The target is a TIGR03792 family protein from Prochlorococcaceae. Its binding site spans helices and strands, mixing aromatic and aliphatic side chains with charged ones, many of them acidic.

Target sequence: MAQNQSLESSTEIVEVIRLSVPKTSREAWLRAEMGSWEQWLVKKNGFLGRQMFWDPNSEESTLLITWSSREAWKDIPQYEVELVQENFEGLARSYTRQLEGNPFPVVFEGEMLPQ

Starting nanobody (VHH) sequence: EVQLVESGGGLVQPGGSLRLSCAASGRNLGTNAMAWYRQAPGKGRELVAGITYSGTTKYADSVKGRFTISRDNAKNTLYLQMNSLRPEDTAVYYCAARRGGITYGAGFFIQYMDYWGQGTLVTVSS

Predicted complex (target, then binder):
């Protein structure tokens, strides 16, 4: 018997990302985000929004990215994602005065279902 | 559809070498992130090495300096050169590829790998 019709499962999904963002580099991180991921995300089919948070105790940022479906997220070609990531890292190195590497590496990836 | 077939596993003495190959078919995966995972008996599957579209590599700490991941896009083939093998490297080795990228697409997290081979057994013993 189908009793769940008033609470149908949502196909929306929240991508959860945490980055290492030292206190001294918080502003550099925000600039890098706005010059790379933000510009790309707002153009993606299925992107519904993003919230960004920074935790002063852990010195990590948390990004909650809402997609209209898991398919909208997973069907994005890998090369597009890698190009944006290369731009993000380049900006991040410039703003933190580092010569190589990723100043703000991912420390956690996950996904959640909106309730 | 996409198929991944590993080869090159076998029995080898400690200190020896093997080269694993992963032949991909159904689509050219040169624009995809690809990786090698392994699973030892009674343990979970763990990342060994990954390679991105741009050629950036990542290695598990336990294999750094001993293993080298590479790909040949003309042959649609991923490789793992395994040197200085140890008994603790004994495992089934799996080739994997990711269909699309999560944002910040630097990760080789197992739950996001979309295509998997059936594995090839590597046994390192005296």
């Amino acid at each position: 018997m189908a009793q769940n019709q008033s609470l149908e499962s949502s196909t929306e999904i929240v991508e959860v990302i945490r980055l290492s963002v030292p206190k001294t580099s918080r502003e550099a991180w925000l600039r890098a985000e706005m010059g790379s991921w933000e510009q790309w995300l707002v153009k993606k089919n299925g992107f519904l929004g993003r919230q960004m948070f920074w935790d002063p105790n852990s010195e990590e940022s948390t990004l909650l990215i809402t997609w209209s479906s898991r398919e909208a997220w997973k069907d994005i070609p890998q090369y597009e994602v890698e190009l944006v990531q290369e731009n993000f890292e380049g900006l991040a190195r410039s703003y933190t005065r580092q010569l190589e590497g990723n100043p703000f590496p991912v420390v956690f990836e996950g996904e959640m279902l909106p309730q | 559809e996409v198929q991944l077939v590993e080869s090159g596993g076998g029995l080898v003495q400690p200190g020896g070498s093997l080269r694993l190959s992963c032949a991909a078919s159904g689509r050219n995966l040169g624009t995809n992130a690809m990786a090698w995972y392994r699973q030892a008996p009674g343990k979970g599957r763990e990342l060994v090495a990954g390679i991105t579209y741009s050629g950036t590599t990542k290695y598990a700490d336990s294999v750094k300096g001993r293993f080298t991941i590479s790909r040949d896009n003309a042959k649609n083939t991923l490789y793992l050169q395994m040197n200085s093998l140890r008994p603790e490297d004994t495992a089934v080795y799996y080739c994997a590829a990711r269909r699309g990228g999560i944002t910040y697409g630097a990760g080789f997290f197992i739950q996001y790998m979309d295509y998997w081979g059936q594995g090839t057994l590597v046994t390192v013993s005296s």

Numbering is sequential along each chain and follows no antibody scheme. All structures and outcomes here are computed, with none measured in the laboratory.

Step 1. What does G107L, in the binder's CDR3 loop, do to the starting design?

Result: Predicted binding is stronger. The starting nanobody cannot be placed reliably on the target, whereas this variant docks with Leu107 against target Glu82. Leucine may help by adding contact surface or restricting a flexible loop. This becomes the working design.

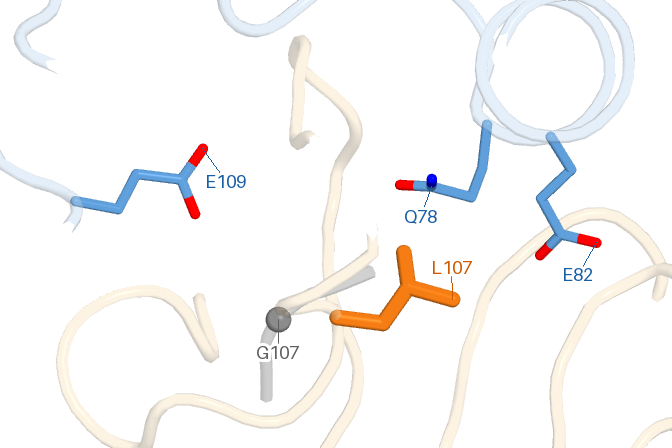
G107L is shown with the old side chain in gray, the new one in orange, and target Gln78, Glu82 and Glu109 in blue. These views use one predicted model apiece and draw its polar contacts as dashes; a bond that most other predictions lack is treated as absent in the text.

Step 2. How does the CDR3 replacement G100Y fare?

Result: Predicted affinity decreases sharply, so Gly100 stays. Its backbone hydrogen-bonds to target Lys74, while the tyrosine variant has no dependable docking. The loop probably lacks room for a ring here, or needs glycine's backbone freedom.

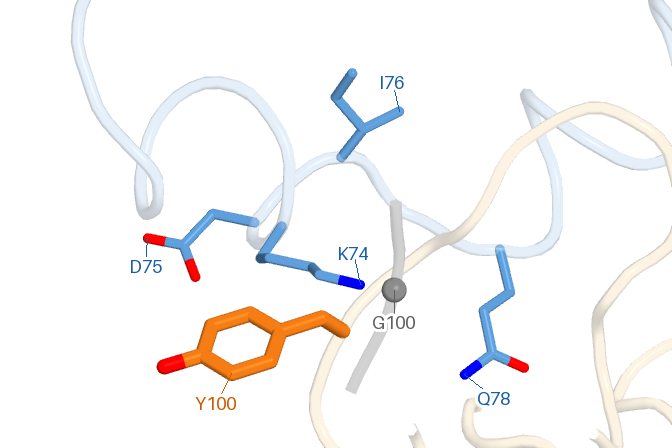
G100Y is shown with target Lys74, Asp75, Ile76 and Gln78.

Step 3. What follows from F109M in CDR3?

Result: Computed binding goes down, and the replacement is dropped. Binder Phe109 rests against target Val106 and Glu109; with methionine, the binding geometry is uncertain. A flexible chain may substitute poorly for the flat ring.

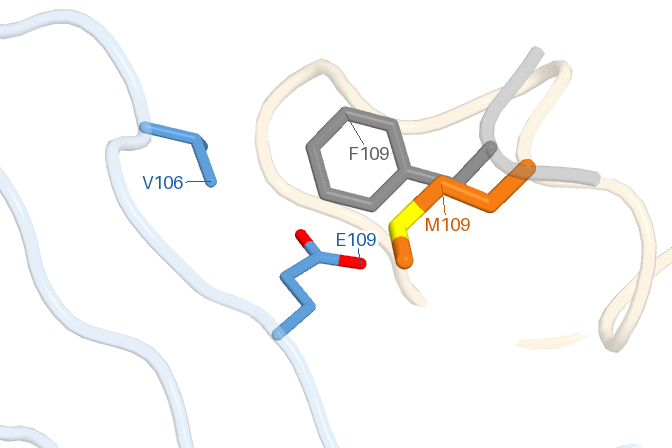
F109M is shown with target Val106 and Glu109.

Step 4. How does D114E, in CDR3, compare with the working design?

Result: Predicted affinity is lower, so Asp114 remains. It forms a salt bridge with target Lys74, whereas the glutamate variant cannot be positioned reliably. The charge is unchanged, which suggests that side-chain length matters.

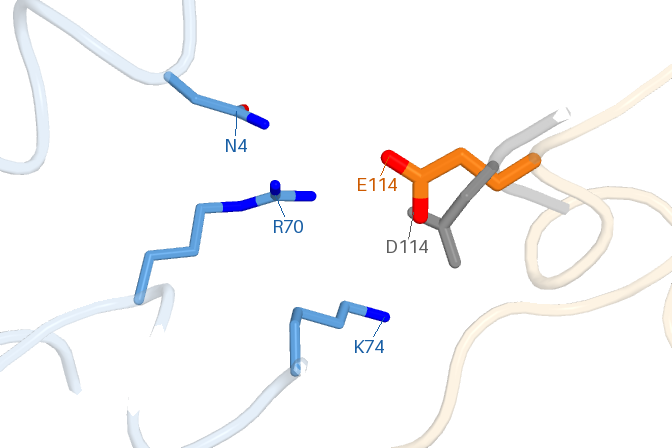
D114E is shown with target Asn4, Arg70 and Lys74.

Step 5. What is the effect of R98S in CDR3?

Result: Predicted binding is about the same. Binder Arg98 hydrogen-bonds to target Gln78 but lies near the like charge of Lys74; serine makes no lasting contact. Losing the bond may offset relieving the repulsion, although contacts elsewhere in the loop also shift. Arg98 is kept.

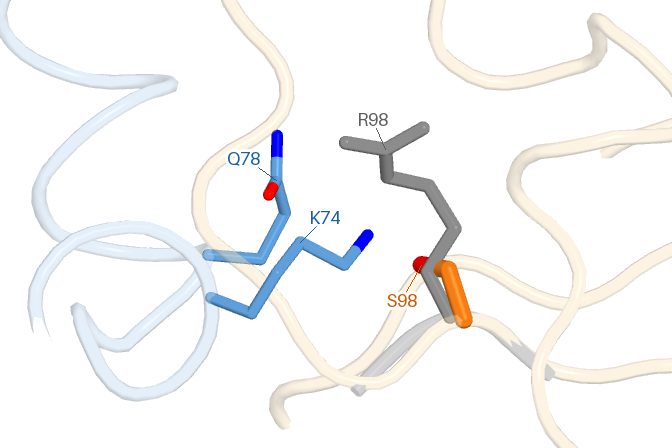
R98S is shown with target Lys74 and Gln78.

Step 6. What happens with Y112F in CDR3?

Result: Predicted affinity is essentially unchanged, and Tyr112 stays. Tyrosine lies against target Trp73 and Glu109 and hydrogen-bonds to the backbone of Glu109 and Gly110. Phenylalanine loses those bonds but touches Trp73 and Gly110, and its backbone bonds to target Lys74. The hydroxyl appears dispensable.

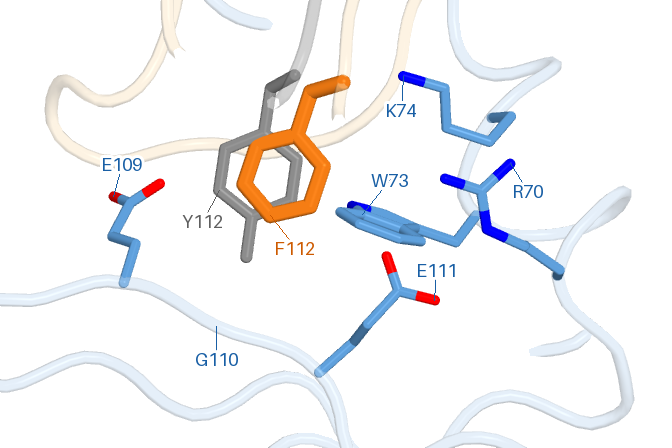
Y112F is shown with target Trp73, Lys74, Glu109 and Gly110.

Step 7. What do I102P and Y112R, both in CDR3, do together?

Result: Predicted binding is much weaker, and neither is kept. Binder Ile102 sits among target residues including Trp37, Trp40, Leu41, Trp67 and Trp73, and binder Tyr112 also meets Trp73. The variant yields no trustworthy complex. Proline may distort the loop, or arginine may replace the ring poorly.

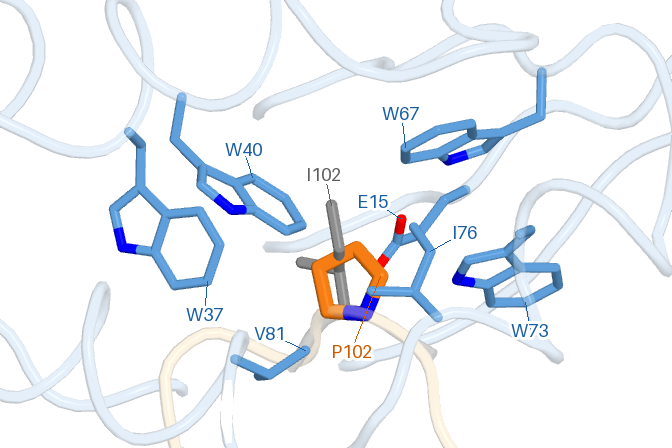
I102P is shown with target Trp37, Trp40, Trp67 and Trp73.

Step 8. How does the CDR3 pair G101Q and A106Y fare?

Result: Computed binding goes down steeply, so the working design stands. Binder Gly101 shares a backbone-to-backbone hydrogen bond with target Ile76, and binder Ala106 touches target Val106. With both enlarged, docking is unresolved. Crowding at either position is plausible.

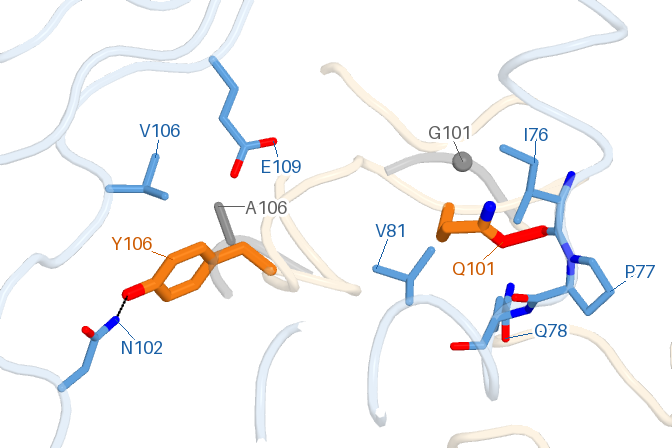
G101Q and A106Y are shown with target Ile76, Gln78, Val106 and Glu109.

Step 9. What comes of combining G105P and Y112I in CDR3?

Result: Predicted affinity is far lower, and both are discarded. Binder Gly105 only grazes target Gln85, while Tyr112 leans on target Trp73 and Glu109. No reliable placement emerges for the variant. A constrained backbone, the lost ring or both could be responsible.

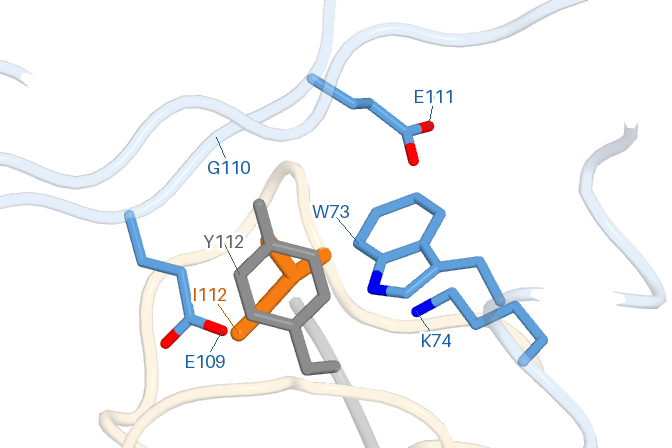
Y112I is shown with target Trp73, Lys74, Glu109 and Gly110.

Step 10. How do A106M and F109Y in CDR3 affect the working design?

Result: Predicted affinity decreases, so neither carries forward. Binder Ala106 and Phe109 both touch target Val106, and the variant's contacts cannot be assigned with confidence. Extra bulk or a hydroxyl may fit badly near that valine, but the effects are not separated.

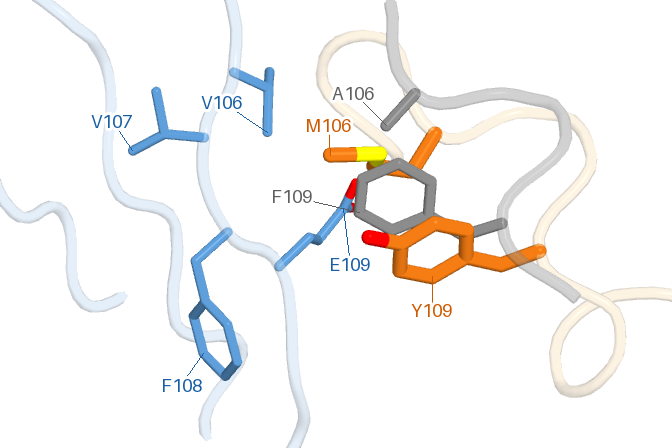
A106M and F109Y are shown with target Val106, Val107, Phe108 and Glu109.

Step 11. What does S54K do in CDR2?

Result: Computed binding holds roughly level, and Ser54 is retained. Its backbone hydrogen bond to target Glu82 gives way to lysine packing and a salt bridge with target Glu86. One polar interaction may simply be traded for another of similar worth.

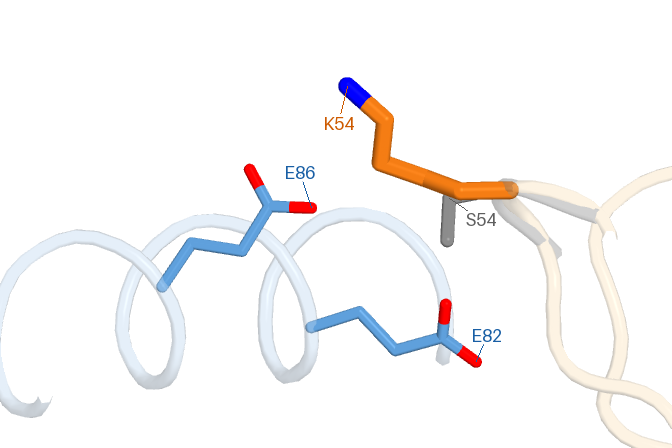
S54K is shown with target Glu82 and Glu86.

Step 12. What happens when T52H in CDR2 accompanies G100Q in CDR3?

Result: Predicted binding is far weaker, and the pair is set aside. Binder Thr52 just brushes target Glu82, and Gly100 bonds to target Lys74; the variant has no well-defined bound arrangement. A need for glycine at position 100 would fit step 2 as well, though histidine may contribute.

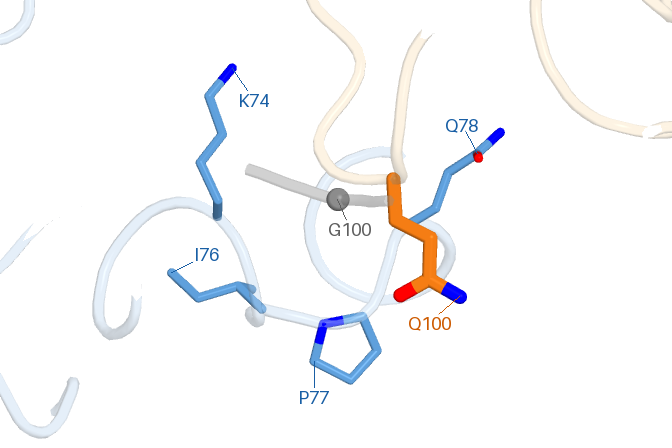
G100Q is shown with target Lys74, Ile76, Pro77 and Gln78.

Step 13. What follows from I102V with A106G in CDR3?

Result: Predicted affinity increases greatly, and both join the working design. Binder Val102 touches fewer residues than isoleucine but keeps target Trp37, Trp40 and Trp67, adding a backbone hydrogen bond to Trp73. Binder Gly106 gives up alanine's contact with target Val106, and its backbone and that of Gly105 now bond to target Glu109. Meanwhile, binder Tyr112 loses its bonds to the backbone of target Glu109 and Gly110. Smaller residues may let the loop settle closer, but neither replacement can be credited alone.

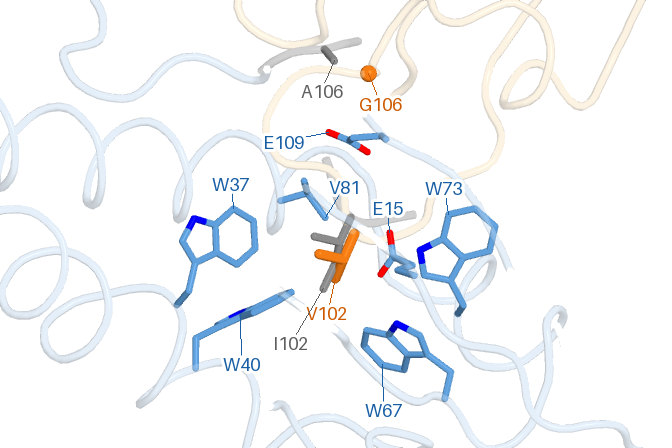
I102V and A106G are shown with target Trp37, Trp40, Trp67, Trp73 and Glu109.

Step 14. How do Y104K and G105I, in CDR3, fare together?

Result: Predicted affinity is much lower, so neither is adopted. Binder Tyr104 nestles among target Ile17, Leu19, Trp37, Leu63 and Phe88 and hydrogen-bonds to Glu33 and Arg50. Lysine keeps some packing but loses Leu63, Phe88 and both of those bonds. Binder Ile105 retains the backbone bond to target Glu109 and adds packing there and on Val106, while binder Gly100 loses its bond to Lys74. A charge in this largely nonpolar pocket is a likely cost, though isoleucine may share the blame.

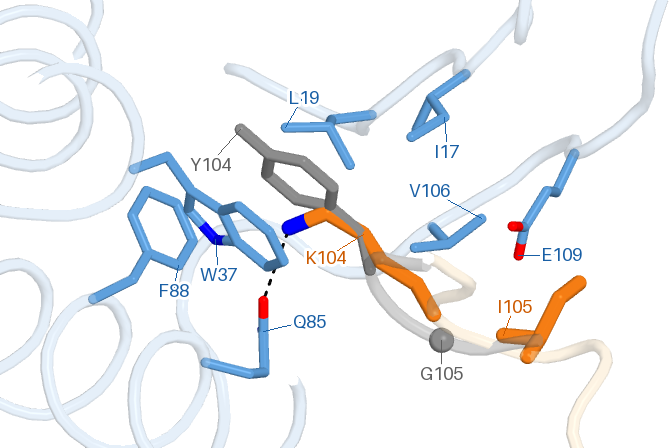
Y104K and G105I are shown with target Ile17, Leu19, Trp37, Phe88 and Glu109.

Step 15. What does Y112I in CDR3 do on its own?

Result: Computed binding goes down, and Tyr112 stays. In the working design it contacts target Trp73, Glu109 and Glu111 and hydrogen-bonds to Glu109. Isoleucine touches Glu109 and Gly110 but loses Trp73, Glu111 and that bond. Despite added packing elsewhere, binder Tyr53, Ser54 and Gly100 also lose backbone bonds to the target. Since phenylalanine is tolerated in step 6, the aromatic ring is probably what matters.

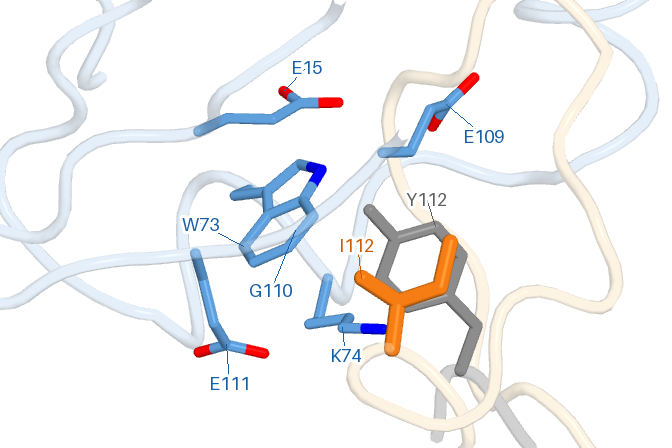
Y112I is shown with target Trp73, Glu109, Gly110 and Glu111.

The best design overall carries I102V, A106G and G107L. Its predicted binding is much stronger than that of the start, and its interface is modelled with moderate confidence.

Final sequence: EVQLVESGGGLVQPGGSLRLSCAASGRNLGTNAMAWYRQAPGKGRELVAGITYSGTTKYADSVKGRFTISRDNAKNTLYLQMNSLRPEDTAVYYCAARRGGVTYGGLFFIQYMDYWGQGTLVTVSS

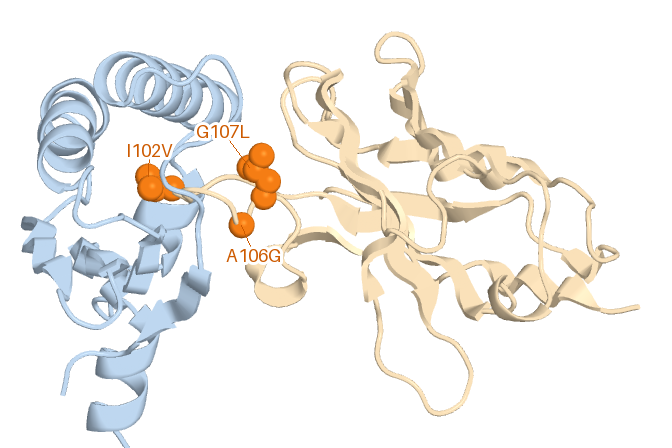
The final complex is shown with the target in pale blue, the binder in pale orange and the side chains that differ from the start as orange spheres.

Against this target, the predictions favor an interface carried by CDR3. Binder position 102 suits a compact hydrophobic side chain against target Trp37, Trp40 and Trp67. Position 104 suits tyrosine, which combines nonpolar packing with bonds to target Glu33 and Arg50. An aromatic ring at 112 meets target Trp73, and a short acid at 114 pairs with target Lys74. Leucine is preferred to glycine at 107, and phenylalanine to methionine at 109. Glycines at 100, 101, 105 and 106 bring the binder's backbone within bonding reach of target Lys74, Ile76 and Glu109.

The predictions disfavor bulk at binder position 100, a longer acid at 114 and loss of the ring at 109 or 112. Paired replacements also caution, less directly, against proline at 102 or 105, lysine at 104 and large side chains at 101, 105 or 106.